The starting design was an antibody Fv, modelled with its heavy and light variable domains resting on the strands and loops of a bacterial DUF2442 domain-containing protein. Every structure and binding outcome described here was computed, and none was measured.

Target sequence: MTIDYSIKVTRCEPMPGYKLKVTCSDGATGIFDMSQYVDRGMFRPLKDPQTFDRVRLAFGVPSWPGDIDIAAERVRSDMQII

Starting design: VH: QVQLVQSGAEVKKPGSSVKVSCRASGGSINDHIVSWVRQAPGQGLEWMGGILPVFGTIHYAQKFQGRVTITADASTSTAYMELSSLRSEDTAVYYCARQGDYVVKTPGSDDNYFAYWGQGTLVTVSS VL: AIRMTQSPSSVSASVGDRVTITCRASQSVGLVLAWYQQKPGKAPKLLIYSASTLASGVPSRFSGSGSGTDFTLTISSLQPEDFATYYCQQAYDTPWTFGPGTKVDIK

A model of the two together, with the target as the first chain:
Amino acid sequence: MTIDYSIKVTRCEPMPGYKLKVTCSDGATGIFDMSQYVDRGMFRPLKDPQTFDRVRLAFGVPSWPGDIDIAAERVRSDMQII
Amino acid sequence: QVQLVQSGAEVKKPGSSVKVSCRASGGSINDHIVSWVRQAPGQGLEWMGGILPVFGTIHYAQKFQGRVTITADASTSTAYMELSSLRSEDTAVYYCARQGDYVVKTPGSDDNYFAYWGQGTLVTVSS
Amino acid sequence: AIRMTQSPSSVSASVGDRVTITCRASQSVGLVLAWYQQKPGKAPKLLIYSASTLASGVPSRFSGSGSGTDFTLTISSLQPEDFATYYCQQAYDTPWTFGPGTKVDIK
């Protein structure tokens, strides 16, 4: 499936195990697993579950304290559709 | 219940600036997007910009870029919109609006739709 | 910016009539579309979000449908309190934009 680079996240809910339940602008709903991300680079602060749980959508982009965000296209491309 | 209360009507001259306030009661604005939407007399609705105060993220509509400044003060639960270099076509009712409640396990609480609106502030620009 | 259009610009209808208002976006907005009701002198009120989900407290005679570029708001049986102007709004991409509005007058 080719993901449109203009995709947005429209709903975002943190779940246990470094997962996000998301809905995207094309109506797709899925589970995005960030466990591989929290051990590296800029995402390491998200290892703290209290920090991970502070996710908010900043104009369609999942974002956390500390100028941490993840591209909506990455989320849409990699999520497990439900 | 969240209520948004805006500052009172203003009469301004061309070339001046106006700053409209929007105070939330019954809740905080820190972790919700607050937007400013205006409506000229007899006209439709026009989004000017919005702020997510907790991250300091601000988007402006390109039409207002350079003339509008949107800020927030979390300690007073108040958002502000300042519009400079006023013209007669800026005569409008200015609304603040806050997105619906975020991340309650309720599917209807979306962050991009305006669930709460202030009462509006009439700004009249006349020479 | 994504341009929104609405049709018709106005309609006069009788109590009990079915009223349909359409909204078109200049590019796909997926399901990220809301409908608002505005009465004279009042702030807009959210009716429908995510194209088809009724906001809390909104009567069931209101319904929304559509996806992509074409959306519809339907009032199944018009009531006297439904005299208002109705706006669609995309919240897919900033600047978030509204349609020009549809005025519904009750005969």

Residues are numbered sequentially along each chain, without an antibody numbering scheme. Binder residues are labelled heavy or light.

Target Phe59 sat among heavy Ile33, Thr57 and His59 and light Thr94 and Trp96, while heavy Leu52 and Thr57 lay against target Ala58. Heavy Asp31 formed a salt bridge with target Arg56, and heavy Phe55 covered target Arg56, Ser63, Trp64 and Pro65. In CDR-H3, heavy Tyr102 hydrogen-bonded to the backbone of target Cys12 and Val55, and heavy Asp110 rested on target Arg11. Light Tyr92 hydrogen-bonded to target Ser6, light Asp93 paired with target Lys8, and light Leu31 and Val32 met target Ser25. This was the initial working design.

With heavy I51V + P107N + D110M in place, predicted binding stayed about level. Heavy Val51, in CDR-H2, grazed target Phe59 as the isoleucine had. In CDR-H3, heavy Asn107 came within reach of target Arg11 and Glu13, while heavy Met110 gave up the aspartate's packing on Arg11 and only brushed target Thr10. These contacts were perhaps too peripheral to matter, and the working design was unchanged.

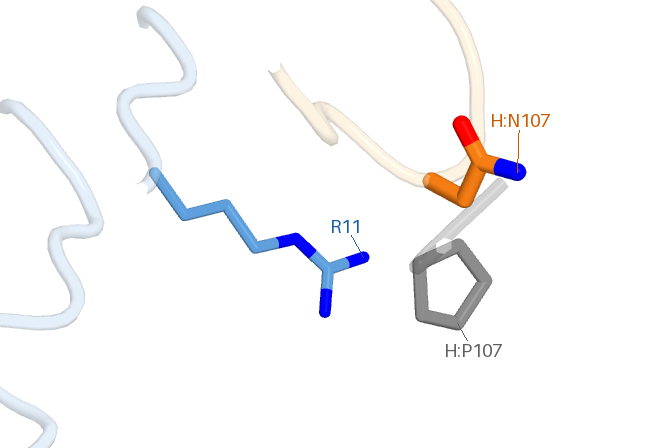
Heavy P107N near target Arg11, with the old binder laid onto the new pose, the old side chain gray, the new one orange and target residues blue. The close-ups each come from a single predicted structure, whose polar contacts are dashed; the discussion ignores those that don't recur across predictions.

Modeling suggested that, upon heavy G50D + light D93L, the binder lost affinity for the target. The mutant could not be placed reliably, so its new contacts were unknown. Leucine could not reproduce the salt bridge from light Asp93 to target Lys8, and aspartate put a charge where heavy Gly50 had just touched target Phe59. Either could have been responsible, and neither was kept.

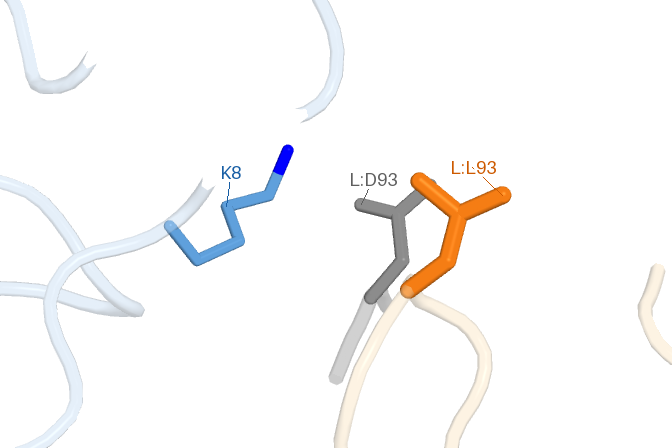
Light D93L beside target Lys8, with the mutant laid onto the earlier design's pose.

Carrying heavy G50R + L52A, the binder plausibly bound the target worse, according to the prediction, and the pair was dropped. Its position on the target was uncertain. Arginine added bulk and charge near target Phe59, while alanine shortened the CDR-H2 side chain that had covered target Ala58. Both charged replacements of heavy Gly50 may have crowded this spot, although neither was tested alone.

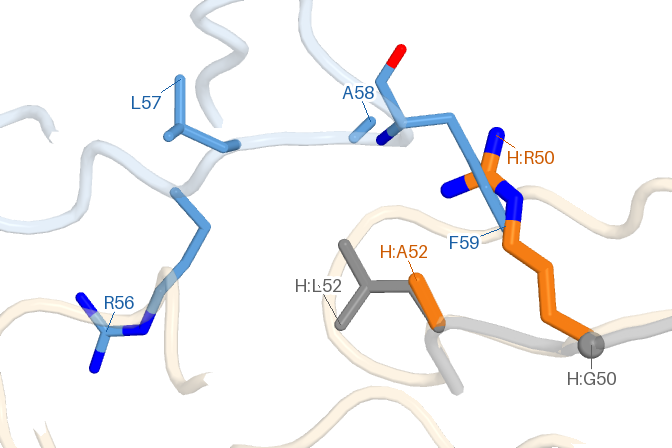
Heavy G50R + L52A near target Arg56, Leu57, Ala58 and Phe59, with the mutant laid onto the earlier design's pose.

Predicted affinity for the light G30R + Y49V + T94L mutant stayed about the same. Light Arg30, in CDR-L1, lay against target Ser25, which the glycine had only skimmed. In the framework, light Val49 lost the tyrosine's faint touch on target Arg11. Light Leu94 met target Phe59 as the threonine had, but light Tyr92 came away from target Lys8. Small gains and losses may have cancelled, and the working design stood.

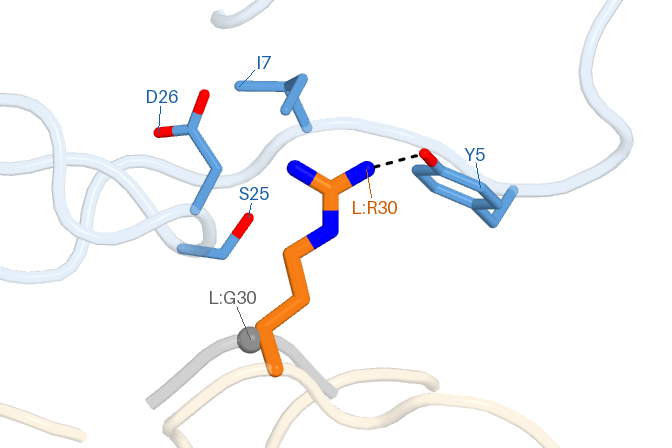
Light G30R with target Tyr5, Ile7, Ser25 and Asp26.

When heavy Y102F + D111N + light T94Y was introduced, the predicted verdict was weaker binding. No dependable arrangement emerged. Phenylalanine lacked the hydroxyl of heavy Tyr102, a likely donor to the target backbone, and tyrosine at light 94 demanded more room beside target Phe59. Heavy Asp111 had only brushed target Thr10. The cause could not be assigned, and all three were left behind.

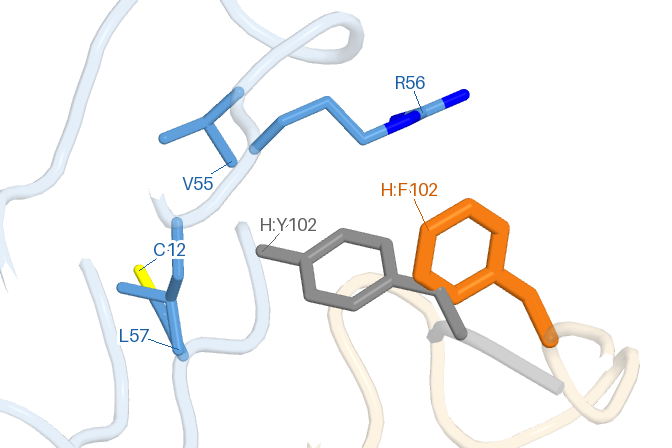
Heavy Y102F with target Cys12, Val55, Arg56 and Leu57.

Assessed alone, light L31H was predicted to perform like the working design and was not adopted. The backbone hydrogen bond from this CDR-L1 position to target Ser25 disappeared, and the binder shifted. Heavy Leu52 left target Ala58, heavy Asp110 left target Arg11, and heavy Tyr102 lost its bond to target Cys12. New hydrogen bonds, from heavy Asp31 to target Arg56, heavy Phe55 to target Asp67 and light Tyr92 to target Ser25, may have compensated.

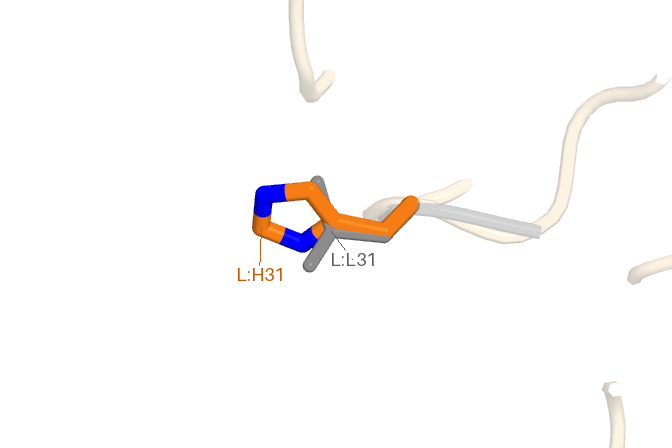
Light L31H, with the old binder laid onto the new pose and no target residue close enough to draw.

With heavy Y102P + light Y92L in place, predicted binding rose sharply, and this mutant became the working design. Heavy Pro102 kept none of the tyrosine's contacts. Instead, heavy Gly108 formed backbone-to-backbone hydrogen bonds with target Cys12 and Val55, and heavy Ser109 did so with Cys12. In CDR-L3, light Leu92 gave up target Ser6 and Ser25 but lay against target Lys8 and bonded to it through its own backbone. Packing on target Thr10 and Arg11 was lost. The leucine may have suited the lysine's aliphatic stem while CDR-H3 found a better fit, but the two effects were not separated.

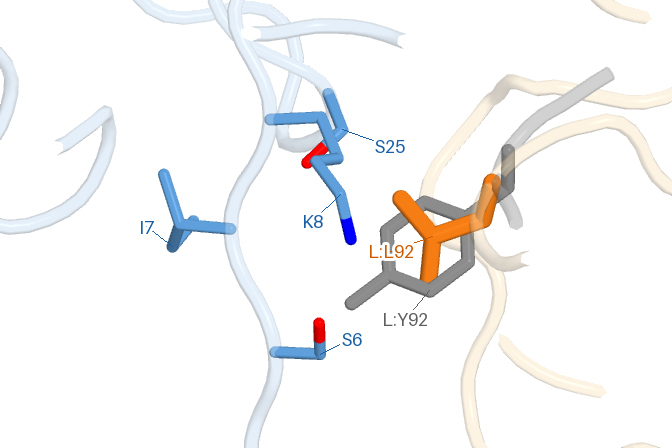
Light Y92L with target Ser6, Ile7, Lys8 and Ser25.

Modeling suggested that, upon heavy I33Y, the binder lost a great deal of affinity, and the substitution was discarded. Heavy Ile33, in CDR-H1, had been part of the cluster around target Phe59. The tyrosine mutant had no trustworthy placement, but the loss belonged to this substitution alone. A large ring probably could not fit where the compact, branched side chain had.

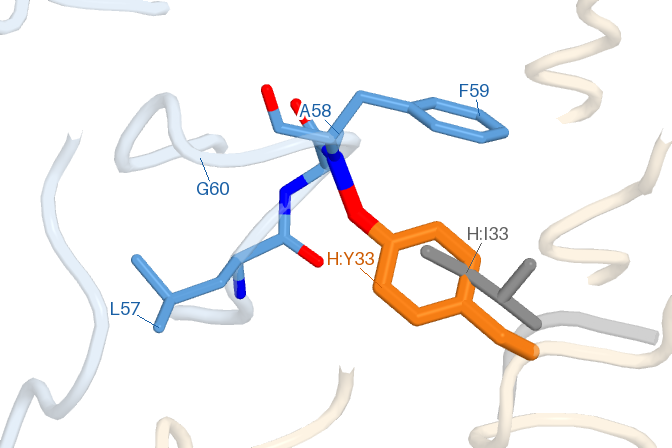
Heavy I33Y with target Leu57, Ala58, Phe59 and Gly60.

Carrying heavy I33P + F55Y + D110M, the binder was predicted to bind far worse, and the working design remained. The complex was too uncertain to read. Proline could have distorted CDR-H1 beside target Phe59, and heavy Tyr55 added a hydroxyl to the ring lying on target Trp64 and Pro65. Heavy Asp110 had only skimmed target Thr10 and Leu57, and methionine had been tolerated there earlier, so the other two were likelier causes.

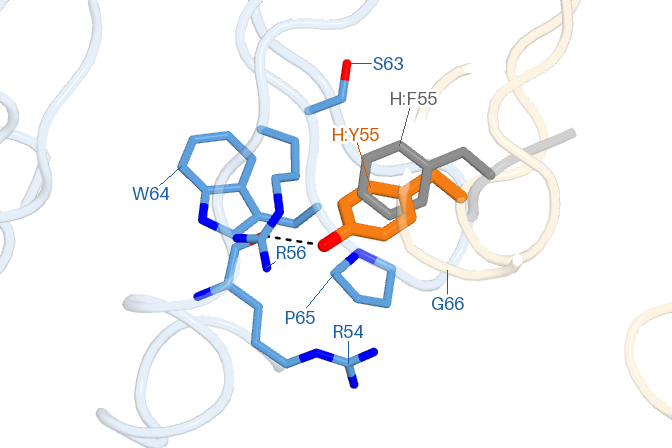
Heavy F55Y with target Arg54, Arg56, Ser63, Trp64, Pro65 and Gly66.

Predicted affinity for the heavy L52R + light V29I mutant went down steeply, and neither substitution was retained. The model could not settle on a position for the binder. Light Val29 had hardly reached target Ser25, and isoleucine was a conservative replacement. Suspicion fell more on heavy Arg52, which replaced nonpolar packing on target Ala58 with a positive charge near target Arg56.

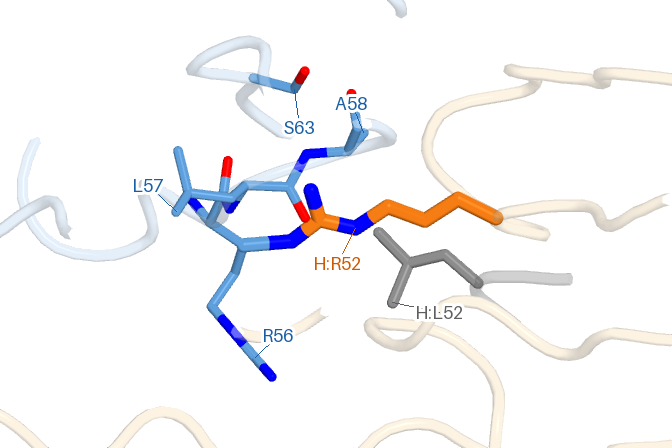
Heavy L52R with target Arg56, Leu57, Ala58 and Ser63.

When heavy Q99N + light L92Y was introduced, the predicted verdict was a large impairment, and the mutant was set aside. Light Tyr92 regained contact with target Ser6 and Ser25, and light Val32 returned to target Thr10. However, the backbone bonds from light 92 to target Lys8 and from heavy Gly108 to target Cys12 were lost. Heavy 99 had no lasting target contact in either form. This pointed toward leucine at light 92, although heavy Asn99 could have acted through the shape of CDR-H3.

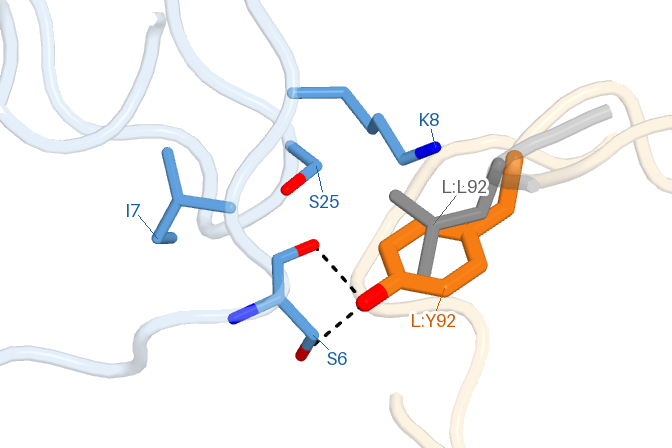
Light L92Y with target Ser6, Ile7, Lys8 and Ser25.

Assessed alone, light L31T was predicted to underperform the working design and was not kept. The backbone bond to target Ser25 dwindled to a faint touch. Histidine had also lost this bond, so the leucine side chain may have helped position its own backbone. Here, no new bonds appeared in compensation.

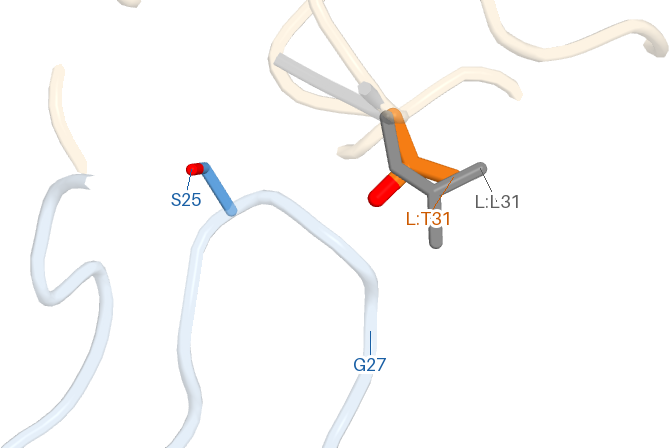
Light L31T with target Ser25 and Gly27.

With light D93N in place, predicted binding rose, and the substitution joined the working design. The salt bridge to target Lys8 gave way to hydrogen bonds with both Ser6 and Lys8. An amide can donate as well as accept, which may have suited this polar loop better than a carboxylate. The gain came even though heavy Gly108 lost its backbone bonds to target Cys12 and Val55.

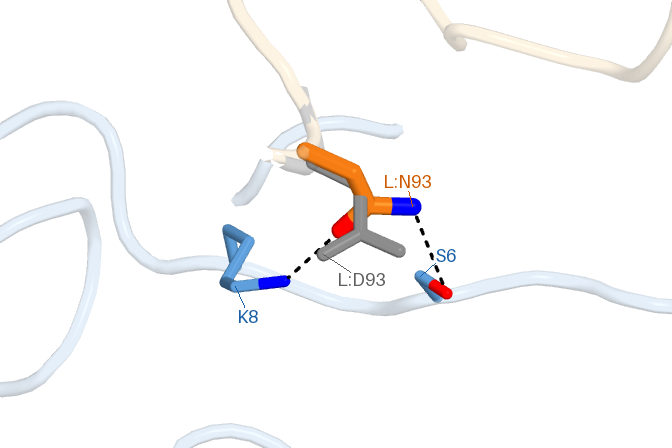
Light D93N with target Ser6 and Lys8.

Modeling suggested that, upon light N93H, the binder lost much of its affinity, so asparagine stayed. Light His93 hydrogen-bonded to target Asp4 but merely lay against target Ser6 and Lys8. The larger ring apparently could not match the amide's geometry, and its new partner did not make up the difference.

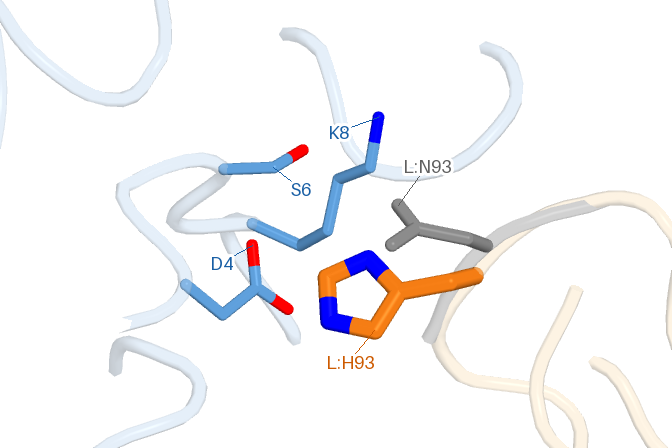
Light N93H with target Asp4, Ser6 and Lys8.

Carrying heavy H59L + D110Q + D111Y, the binder plausibly bound worse, by the model's estimate, and the set was dropped. Heavy Leu59 still met target Phe59, and heavy Gln110 remained marginal. Heavy Tyr111 gained packing and a hydrogen bond with target Arg11, while heavy Thr57 came off target Ala58. Removing two acidic residues near an arginine may have carried a cost, but the contacts did not clearly explain the decline.

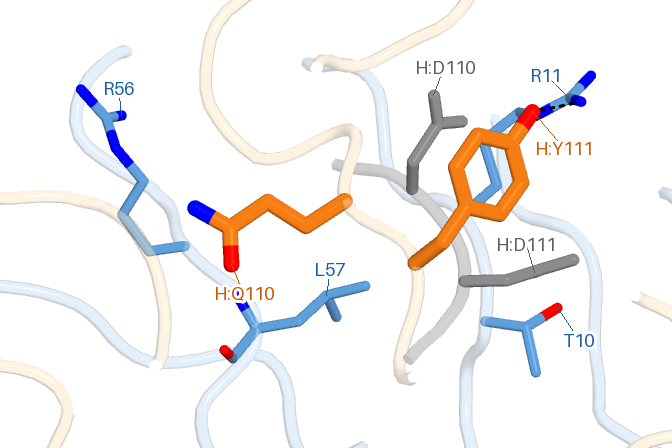
Heavy D111Y + D110Q with target Thr10, Arg11, Arg56 and Leu57.

Predicted affinity for the heavy D101T + P102Y + K105Y mutant went up, and it became the working design. Neither heavy Thr101 nor the restored heavy Tyr102 held a contact with the target. Heavy Tyr105 lay against target Arg56, where the lysine had made no lasting contact, and an aromatic ring is a natural partner for a guanidinium group. Heavy Gly108 also recovered its bond to target Cys12, and heavy Asp110 its packing on target Arg11. No single substitution could be credited.

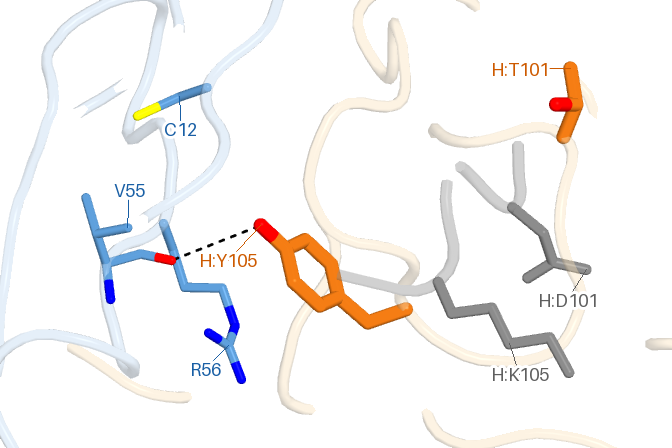
Heavy K105Y + D101T with target Cys12, Val55 and Arg56, the old binder laid onto the new pose.

That mutant was the best overall, with a confidently modelled interface and far better predicted binding than the start. Its net substitutions were heavy D101T + K105Y and light Y92L + D93N.

Final design: VH: QVQLVQSGAEVKKPGSSVKVSCRASGGSINDHIVSWVRQAPGQGLEWMGGILPVFGTIHYAQKFQGRVTITADASTSTAYMELSSLRSEDTAVYYCARQGTYVVYTPGSDDNYFAYWGQGTLVTVSS VL: AIRMTQSPSSVSASVGDRVTITCRASQSVGLVLAWYQQKPGKAPKLLIYSASTLASGVPSRFSGSGSGTDFTLTISSLQPEDFATYYCQQALNTPWTFGPGTKVDIK

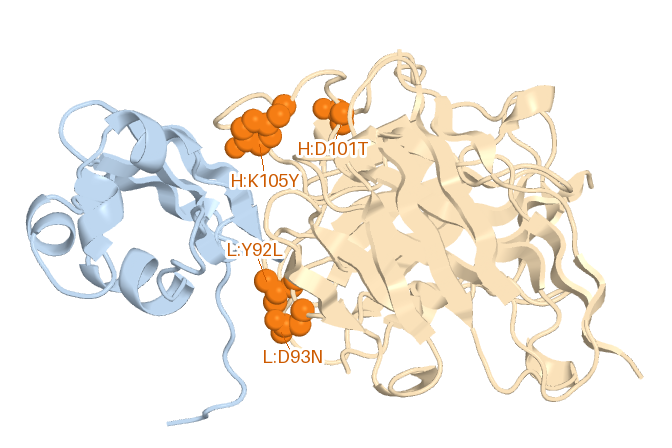
The whole final complex, with the target pale blue, the binder pale orange and side chains that differ from the start as orange spheres.

The predictions favored a snug enclosure for target Phe59 and Ala58, built from heavy Ile33, Leu52, Thr57 and His59 and light Thr94 and Trp96. Around target Arg56, the best design offered an acid at heavy 31 and aromatic rings at heavy 55 and 105. Its heavy Gly108 backbone bonded to the strand carrying target Arg11 and Cys12, so neither tyrosine nor proline at heavy 102 needed to touch the target in the improved designs. At target Ser6 and Lys8, the predictions favored leucine at light 92 and a small amide at light 93, with light Leu31 maintaining the backbone bond to target Ser25.

They argued most directly against tyrosine at heavy 33, histidine at light 93 and threonine at light 31. Less certainly, because these came in combinations, they disfavored charges at heavy 50 and 52 and tyrosine at light 92. Extra contacts did not reliably improve predicted binding, and the fit of each side chain appeared to matter more.